# Changing a minibinder against a BrnT family toxin

The surface this binder covers is built from several strands, a piece of helix and nearby loops, where phenylalanines and leucines lie among acidic residues and an arginine. It belongs to our target, a BrnT family toxin from Pseudomonadota. The 68-residue minibinder meets it with its first and third helices.

Target sequence: MDVRYELNGLSFVWDARKASINPLRHDGITFEQAATVFFDPLFRLVDASRHDEARDAVIGYDATARLLFVVHIERSDEVIRLISARRATQEERRTHEHS

Starting binder: DESFAYRFVRNFHEELESIPYEDAKALLKFFEELVEKYEKDPKRRRRLKRALKIRARPFMYEQEKANQ

Folding the sequences together gives this model.
């Protein structure tokens, strides 16, 4: 069951069940909050592929200034499928801050 | 490396902030051409171009609003 979400010209889509579970597993982080990371001018994209599935992750600050790691799949130039969102680990934070 | 990629996209963002919104698409195309010319790894090339497109989208969206 897909939910569509528009934010400042970017279009997001996600599975409603995964969106309801994400804050329960990951410090209250919602997919709406995760979407704001794509507007952090300092974001980075990294490879997050698993087995046969091509995925990217964005690392950056959300609108509440938390450093997040947001797994997603590119659907088209302007549509992003969100898969999961969590706080960056200490190691990921160090890498991000030392760049 | 990842440090270069980050600085490249950051520089693109800074350039976007210094130009009229209607020029954002042309600037995106120019930076995409640089990625094609100088980034040899196909996976990094795809990610860099994608980062540029995502970064440019809010500026093009503001242009659309301003032109109405």
């Amino acid at each position: 069951m897909d939910v569509r979400y528009e934010l400042n010209g970017l279009s997001f889509v996600w599975d409603a069940r995964k969106a309801s579970i994400n804050p329960l597993r990951h410090d209250g982080i919602t997919f709406e909050q995760a979407a704001t990371v794509f507007f952090d001018p300092l974001f980075r994209l990294v490879d997050a592929s698993r087995h046969d599935e091509a995925r990217d992750a964005v690392i950056g600050y959300d609108a509440t200034a938390r450093l997040l790691f947001v797994v997603h799949i590119e659907r088209s130039d302007e549509v992003i499928r969100l898969i999961s969102a969590r706080r960056a680990t200490q190691e990921e934070r160090r890498t991000h801050e030392h760049s | 490396d990842e440090s270069f990629a980050y600085r490249f996209v950051r520089n693109f963002h800074e350039e976007l902030e210094s130009i009229p919104y209607e020029d954002a698409k042309a600037l995106l195309k120019f930076f995409e051409e640089l990625v094609e010319k100088y980034e040899k790894d196909p996976k990094r090339r795809r990610r860099l171009k994608r980062a540029l497109k995502i970064r440019a989208r809010p500026f093009m969206y503001e242009q659309e609003k301003a032109n109405q």

All structures and shifts in binding here are computed, not measured, and reflect how a model judges each mutant's interface. Each mutant is made from, and compared with, the best design so far, called the working design. Changed residues are always the binder's, and the partners they touch are the target's.

1. What do R47Y, R50N, I54M and Y61Q do to the third helix? Arg47 forms a salt bridge with the target's Asp47, and Arg50 with Asp56 and Glu74. Ile54 rests on Phe38 and Phe43, and Tyr61 on Asn8 and Gly9. Predicted binding is far weaker. The mutant has no reliable placement, perhaps because two positive charges facing acidic residues vanish together.

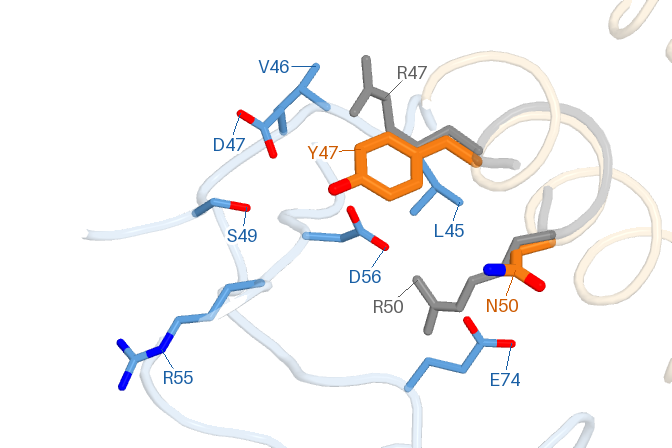
R47Y and R50N laid onto the earlier pose near target Asp47, Asp56 and Glu74, with old side chains gray, new ones orange and target residues blue. Each close-up shows one of several predicted models, with close polar atoms joined by dashes; the description keeps to bonds found in a majority of the models.

2. How about the hydrophobic set R47F, R50F, R57M and Y61V? It revisits three of those positions and adds Arg57, which touches Leu10 and hydrogen-bonds to Gly9's backbone. By the model, this mutant is much less likely to bind. Its position is uncertain, but oily side chains probably cannot replace the arginines' polar contacts.

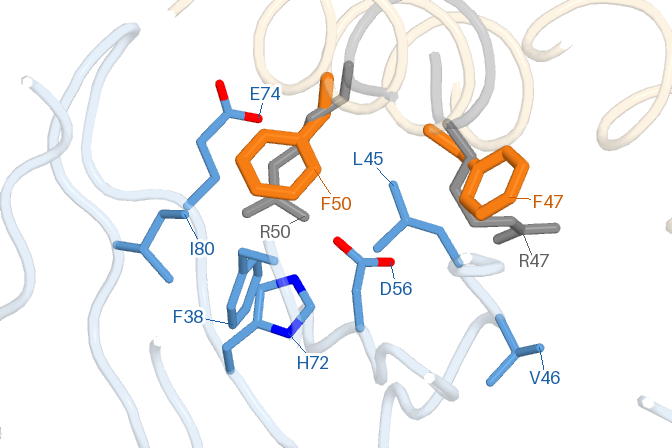
R50F and R47F near target Leu45, Asp56 and Glu74.

3. What follows from P42A, K53R, P58I and E62N? Lys53 pairs with Asp77 and Pro58 lies against Phe39, while the other two lack steady partners. Predicted binding is stronger, and this becomes the working design. Arg53 keeps the salt bridge, Ile58 touches both Phe39 and Leu10, and the binder's Ile54 also reaches Leu10. Fuller packing may help, as may removing two prolines from a helix.

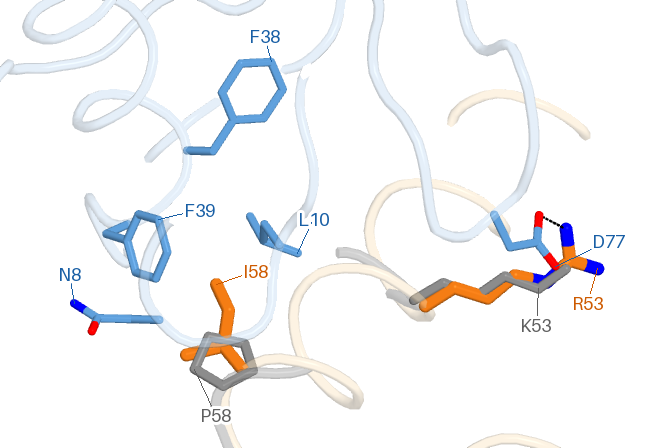
P58I and K53R near target Leu10, Phe39 and Asp77.

4. Do the conservative changes S3N, R47K, R55K and Y61F matter? Ser3 grazes Ser99, Arg47 pairs with Asp47, Arg55 covers Pro41 and Phe43, and Tyr61 meets Asn8 and Gly9. The model finds binding less likely. Phe61 keeps its contacts, Asn3 stays marginal and Lys55 bonds to Pro41's backbone, but Lys47 touches only Leu45 and Val46. Its missing salt bridge is a plausible cost.

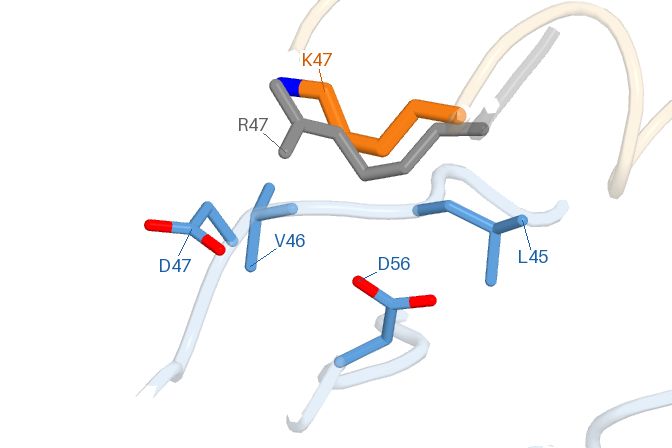
R47K beside target Leu45, Val46, Asp47 and Asp56.

5. What happens with R46W, A51M, R55M and R57N? Arg46 pairs with Asp56 and Glu74, Ala51 and Arg55 touch Phe43, and Arg57 meets Gly9 and Leu10. The result is far weaker predicted binding. No dependable pose emerges, so lost charge and crowding at the former alanine are only possibilities.

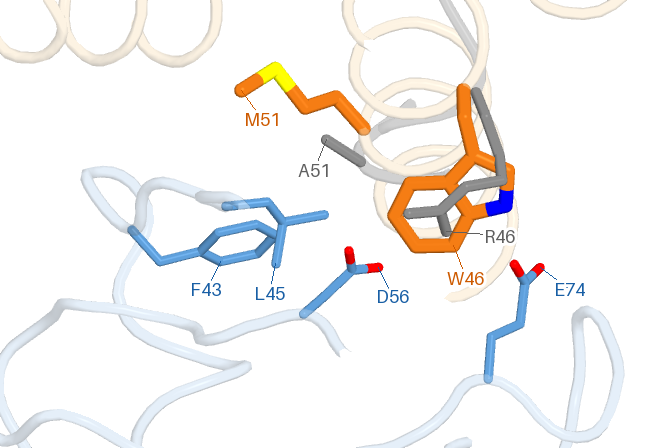
R46W and A51M laid onto the earlier pose near target Phe43, Leu45, Asp56 and Glu74.

6. Where do E32I, R50S and R57K lead? Glu32 has no steady partner, Arg50 contacts Leu45, Asp56, His72 and Glu74, and Arg57 bonds to Gly9's backbone. Binding becomes much less likely, by the model. Ser50 hydrogen-bonds to Glu74, while Lys57 leaves Gly9 for Glu78 and Asp77's backbone. The binder's Lys43 and Arg46 gain salt bridges to Asp47. With so much shifting, no single change can be blamed.

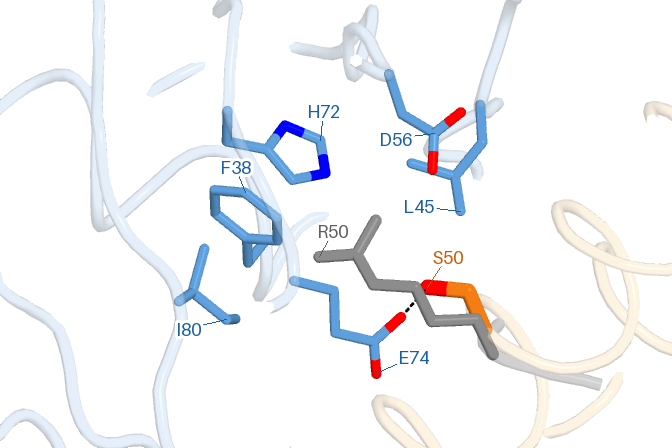
R50S near target Leu45, Asp56, His72 and Glu74.

7. What if three arginines change through R10I, R46E and R57Y? Arg10 lies on Leu42, Arg46 pairs with Asp56 and Glu74, and Arg57 holds Gly9's backbone. Predicted binding weakens sharply. The model cannot place the binder with confidence, possibly in part because Glu46 would face acids that repel it.

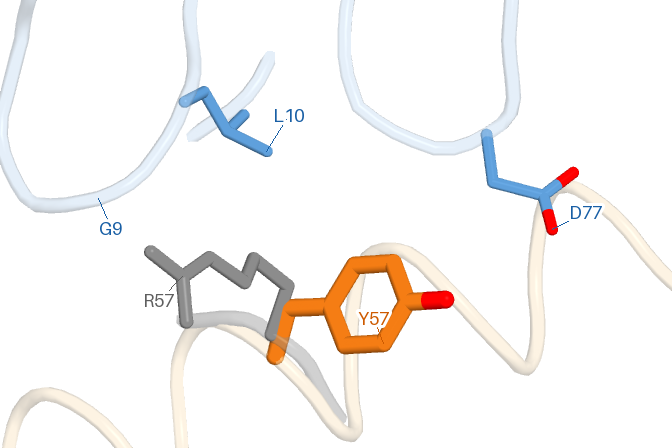
R57Y near target Gly9, Leu10 and Asp77.

8. How do E2Y, Y6W, R46Q and R50Y fare? Glu2 brushes Arg44, Tyr6 touches Leu42 and Arg44, and both changed arginines pair with Asp56. This mutant is far less likely to bind, by the model. Tyr2 and Trp6 lean on Arg44, Tyr50 lies against Leu45 and Glu74, and Gln46 hardly reaches Glu74. The new packing apparently cannot offset the lost salt bridges, even though the binder's Arg47 picks up Asp56.

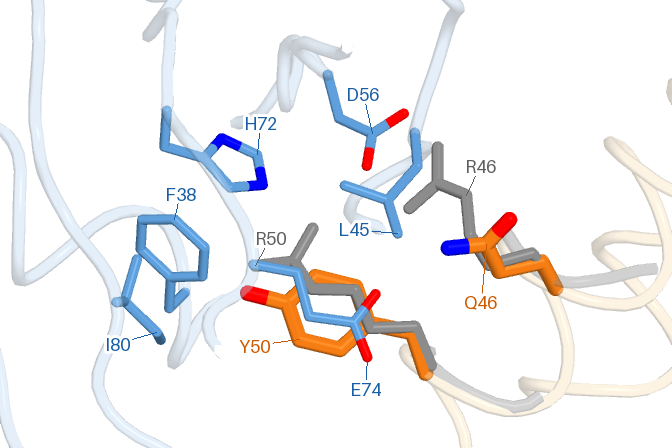
R50Y and R46Q near target Leu45, Asp56 and Glu74.

9. What comes of R10D, L48M and R50S? Arg10 touches Leu42, Leu48 has no steady partner, and Arg50 bonds to Asp56 and His72. Predicted binding is far stronger, making this the working design. Asp10 forms a salt bridge with the target's Arg44, and Ser50 bonds to Glu74. The binder's Tyr6 gains a bond to Leu45's backbone, its Lys43 pairs with Asp47, and its Ile54 reaches Ile80. Since mutant 6 also had R50S, the charge reversal beside Arg44 is an attractive explanation, though it is not tested alone.

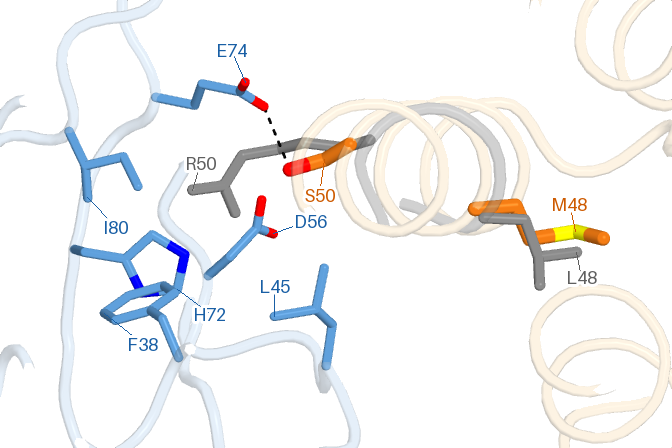
R50S and L48M with target Leu45, Glu74 and Ile80.

10. What is the effect of S18G, L52Q and R57K? Of these, only Arg57 steadily touches the target, now at Leu10 and at Glu78's side chain and backbone. The model makes binding much less likely. Lys57 keeps the salt bridge but not the backbone bond, and the binder's Tyr6 loses its contacts. Those losses may matter, and glycine and glutamine could also unsettle the binder's fold.

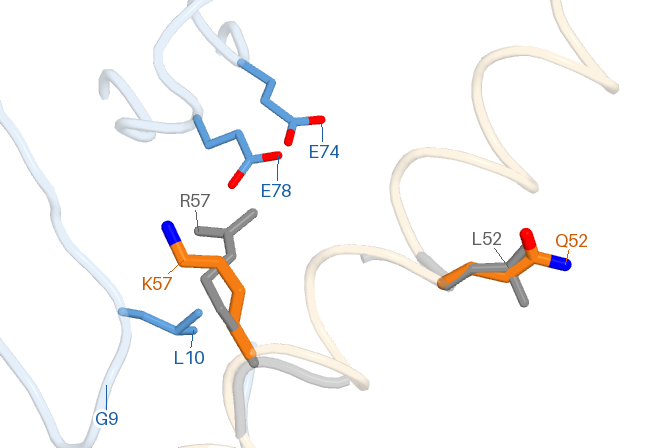
R57K and L52Q with target Leu10 and Glu78.

11. Do D1S, E15K and M60I make a difference? None of the old residues has a lasting target contact. Predicted binding is about the same, and the working design stays. The replacements find no partners either, which probably explains the indifference.

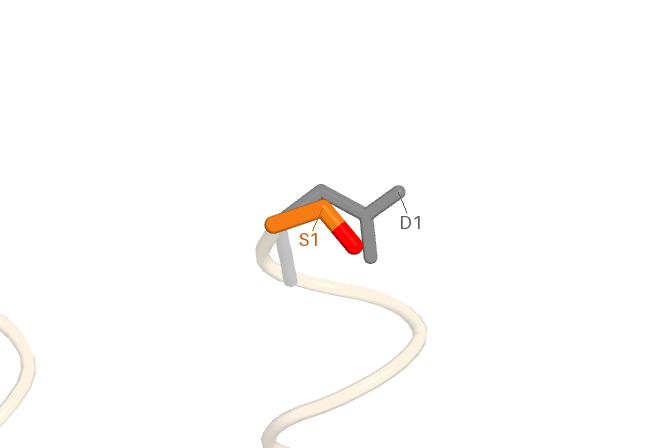
D1S, with no target residue close enough to draw.

12. How does the design respond to E2Y, S50K, A51V and R55N? Glu2 has no steady partner, Ser50 bonds to Glu74, Ala51 touches Phe43, and Arg55 bonds to the backbones of Asp40 and Pro41. Predicted binding is much weaker. Lys50 pairs with Asp56 and Val51 adds Leu45, but Asn55 merely skims Phe43. It seems too short to hold the target's loop.

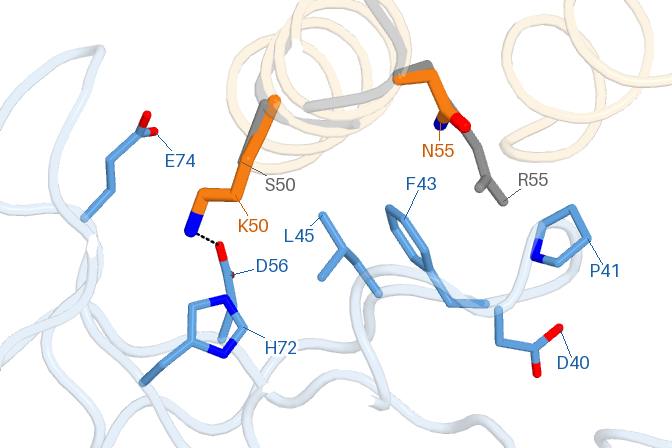
S50K and R55N near target Asp40, Pro41, Phe43 and Asp56.

13. What about Y6I, H13R and E17A in the first helix? Tyr6 contacts Arg44, Leu45 and Ser99, His13 rests on Pro41, and Glu17 lacks a partner. By the model, binding is far less likely. Ile6 makes no steady contact, while Arg13 touches Leu42 and sits near the target's Arg44. Lost packing and charge repulsion may both contribute.

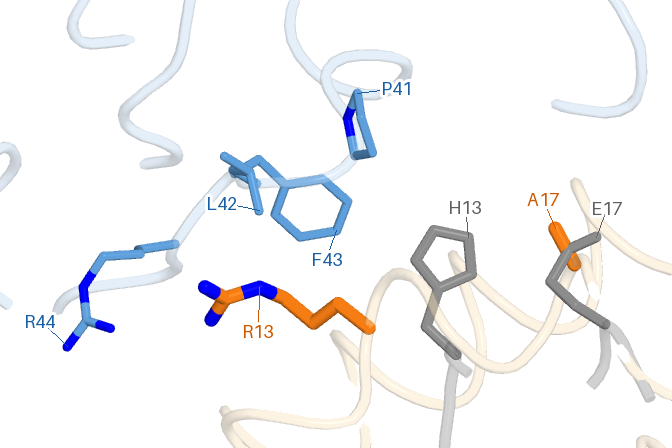
H13R and E17A with target Pro41, Leu42 and Arg44.

14. What do Y6F, R46L, I58F and Y61V bring? Tyr6 bonds to Leu45's backbone, Arg46 pairs with Asp56, Ile58 touches Leu10 and Phe39, and Tyr61 covers Asn8 and Gly9. They bring much weaker predicted binding. There is no trustworthy pose to inspect, but losing a hydroxyl at position 6 and a charge at 46 could remove two polar links.

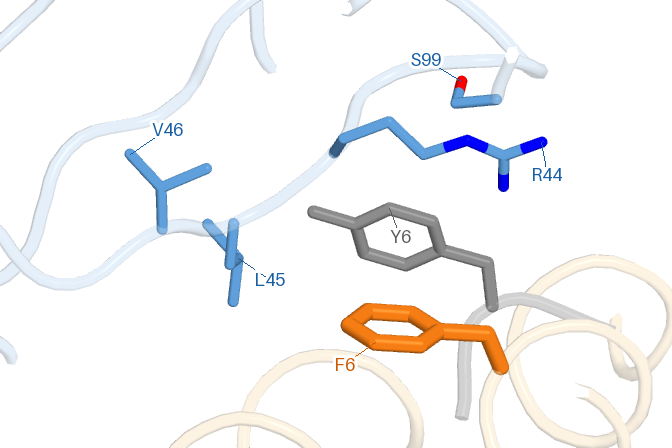
Y6F laid onto the earlier pose near target Arg44, Leu45 and Ser99.

15. And if the changes are Y6W, R46N, R57Y and I58V? Tyr6 lies on Arg44, Arg46 and Arg57 pair with Asp56 and Glu78 respectively, and Ile58 meets Leu10 and Phe39. The model rates this mutant far less likely to bind. Its placement is unresolved, with the removal of two salt bridges one possible cause.

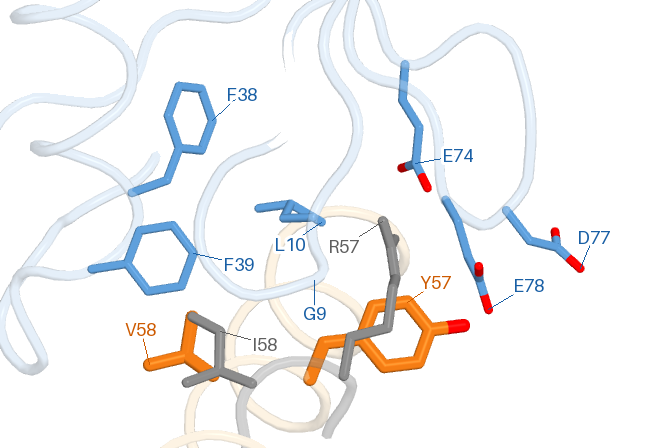
R57Y and I58V near target Leu10, Phe39 and Glu78.

16. How do S50A, I54F and Y61H play out? Ser50 bonds to Glu74, Ile54 nestles among Leu10, Phe38, Phe43 and Ile80, and Tyr61 touches Asn8 and Gly9. Predicted binding comes out far weaker. Ala50 loses the hydrogen bond, yet His61 and Phe54 keep their neighbors, the latter adding Glu74. The lost bond or a strained fit for the larger ring may be responsible.

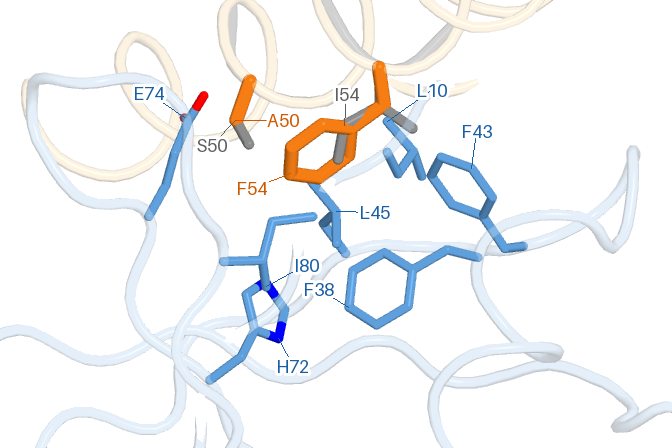
I54F and S50A among target Phe38, Phe43, Glu74 and Ile80.

17. What results from F4W, Y6K, K40P and R45A? Only Tyr6 has steady partners, namely Arg44, Leu45 and Ser99. Binding is much less likely in the model. Lys6 puts a positive charge against the target's Arg44, whose salt bridge with the binder's Asp10 disappears. Repulsion is a reasonable guess, though the other changes could disturb the fold.

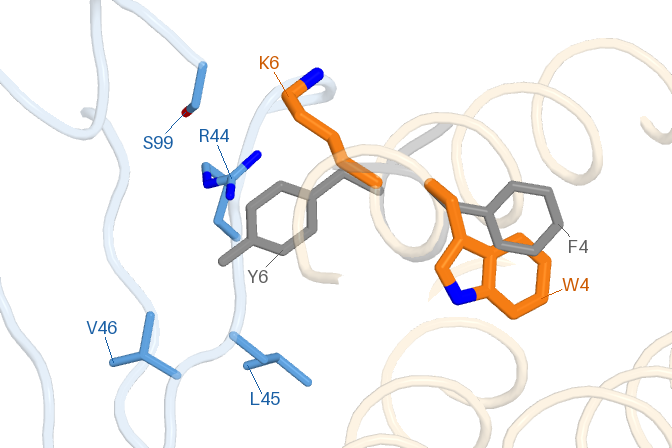
Y6K and F4W with target Arg44, Leu45 and Ser99.

18. Where do Y6I, D10E and R57K take the design? Tyr6 and Asp10 both engage Arg44, while Arg57 holds Leu10 and Glu78. Predicted binding is far weaker. Lys57 preserves those contacts, but neither Ile6 nor Glu10 steadily touches the target, which points to the first helix as the likelier source of trouble.

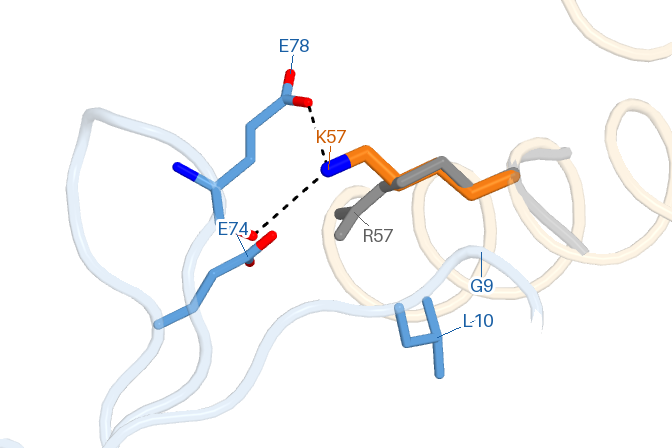
R57K near target Leu10 and Glu78.

The best design overall is mutant 9, with far stronger predicted binding than the start and a confidently modelled interface. It carries P42A, K53R, P58I and E62N from mutant 3, plus R10D, L48M and R50S.

Final binder: DESFAYRFVDNFHEELESIPYEDAKALLKFFEELVEKYEKDAKRRRRMKSALRIRARIFMYNQEKANQ

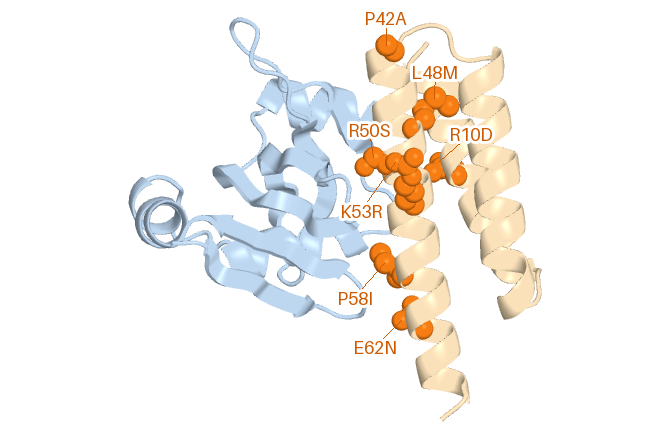
The final complex, with the target pale blue, the binder pale orange and side chains that differ from the start as orange spheres.

What does this target want? The changes came in groups, so individual preferences are inferences. On the binder's third helix, the predictions favor compact hydrophobic side chains, Ala51, Ile54 and Ile58, over the target's Leu10, Phe38, Phe39, Phe43 and Ile80. Around them they favor positive residues: Lys43, Arg46 and Arg47 facing the target's Asp47 and Asp56, Arg57 reaching Glu78, and Arg55 bonding to the backbone of Asp40 and Pro41. A small hydrogen-bonding serine serves at position 50, and the binder's Tyr61 covers the loop at Asn8 and Gly9.

On the first helix, the predictions favor Tyr6 and a negative Asp10 beside the target's Arg44, with His13 on Pro41. They argue against placing positive charge near Arg44, replacing the binder's Tyr6, or stripping the third helix of its remaining interface arginines, and even swaps to lysine at 47, 55 and 57 deserve caution.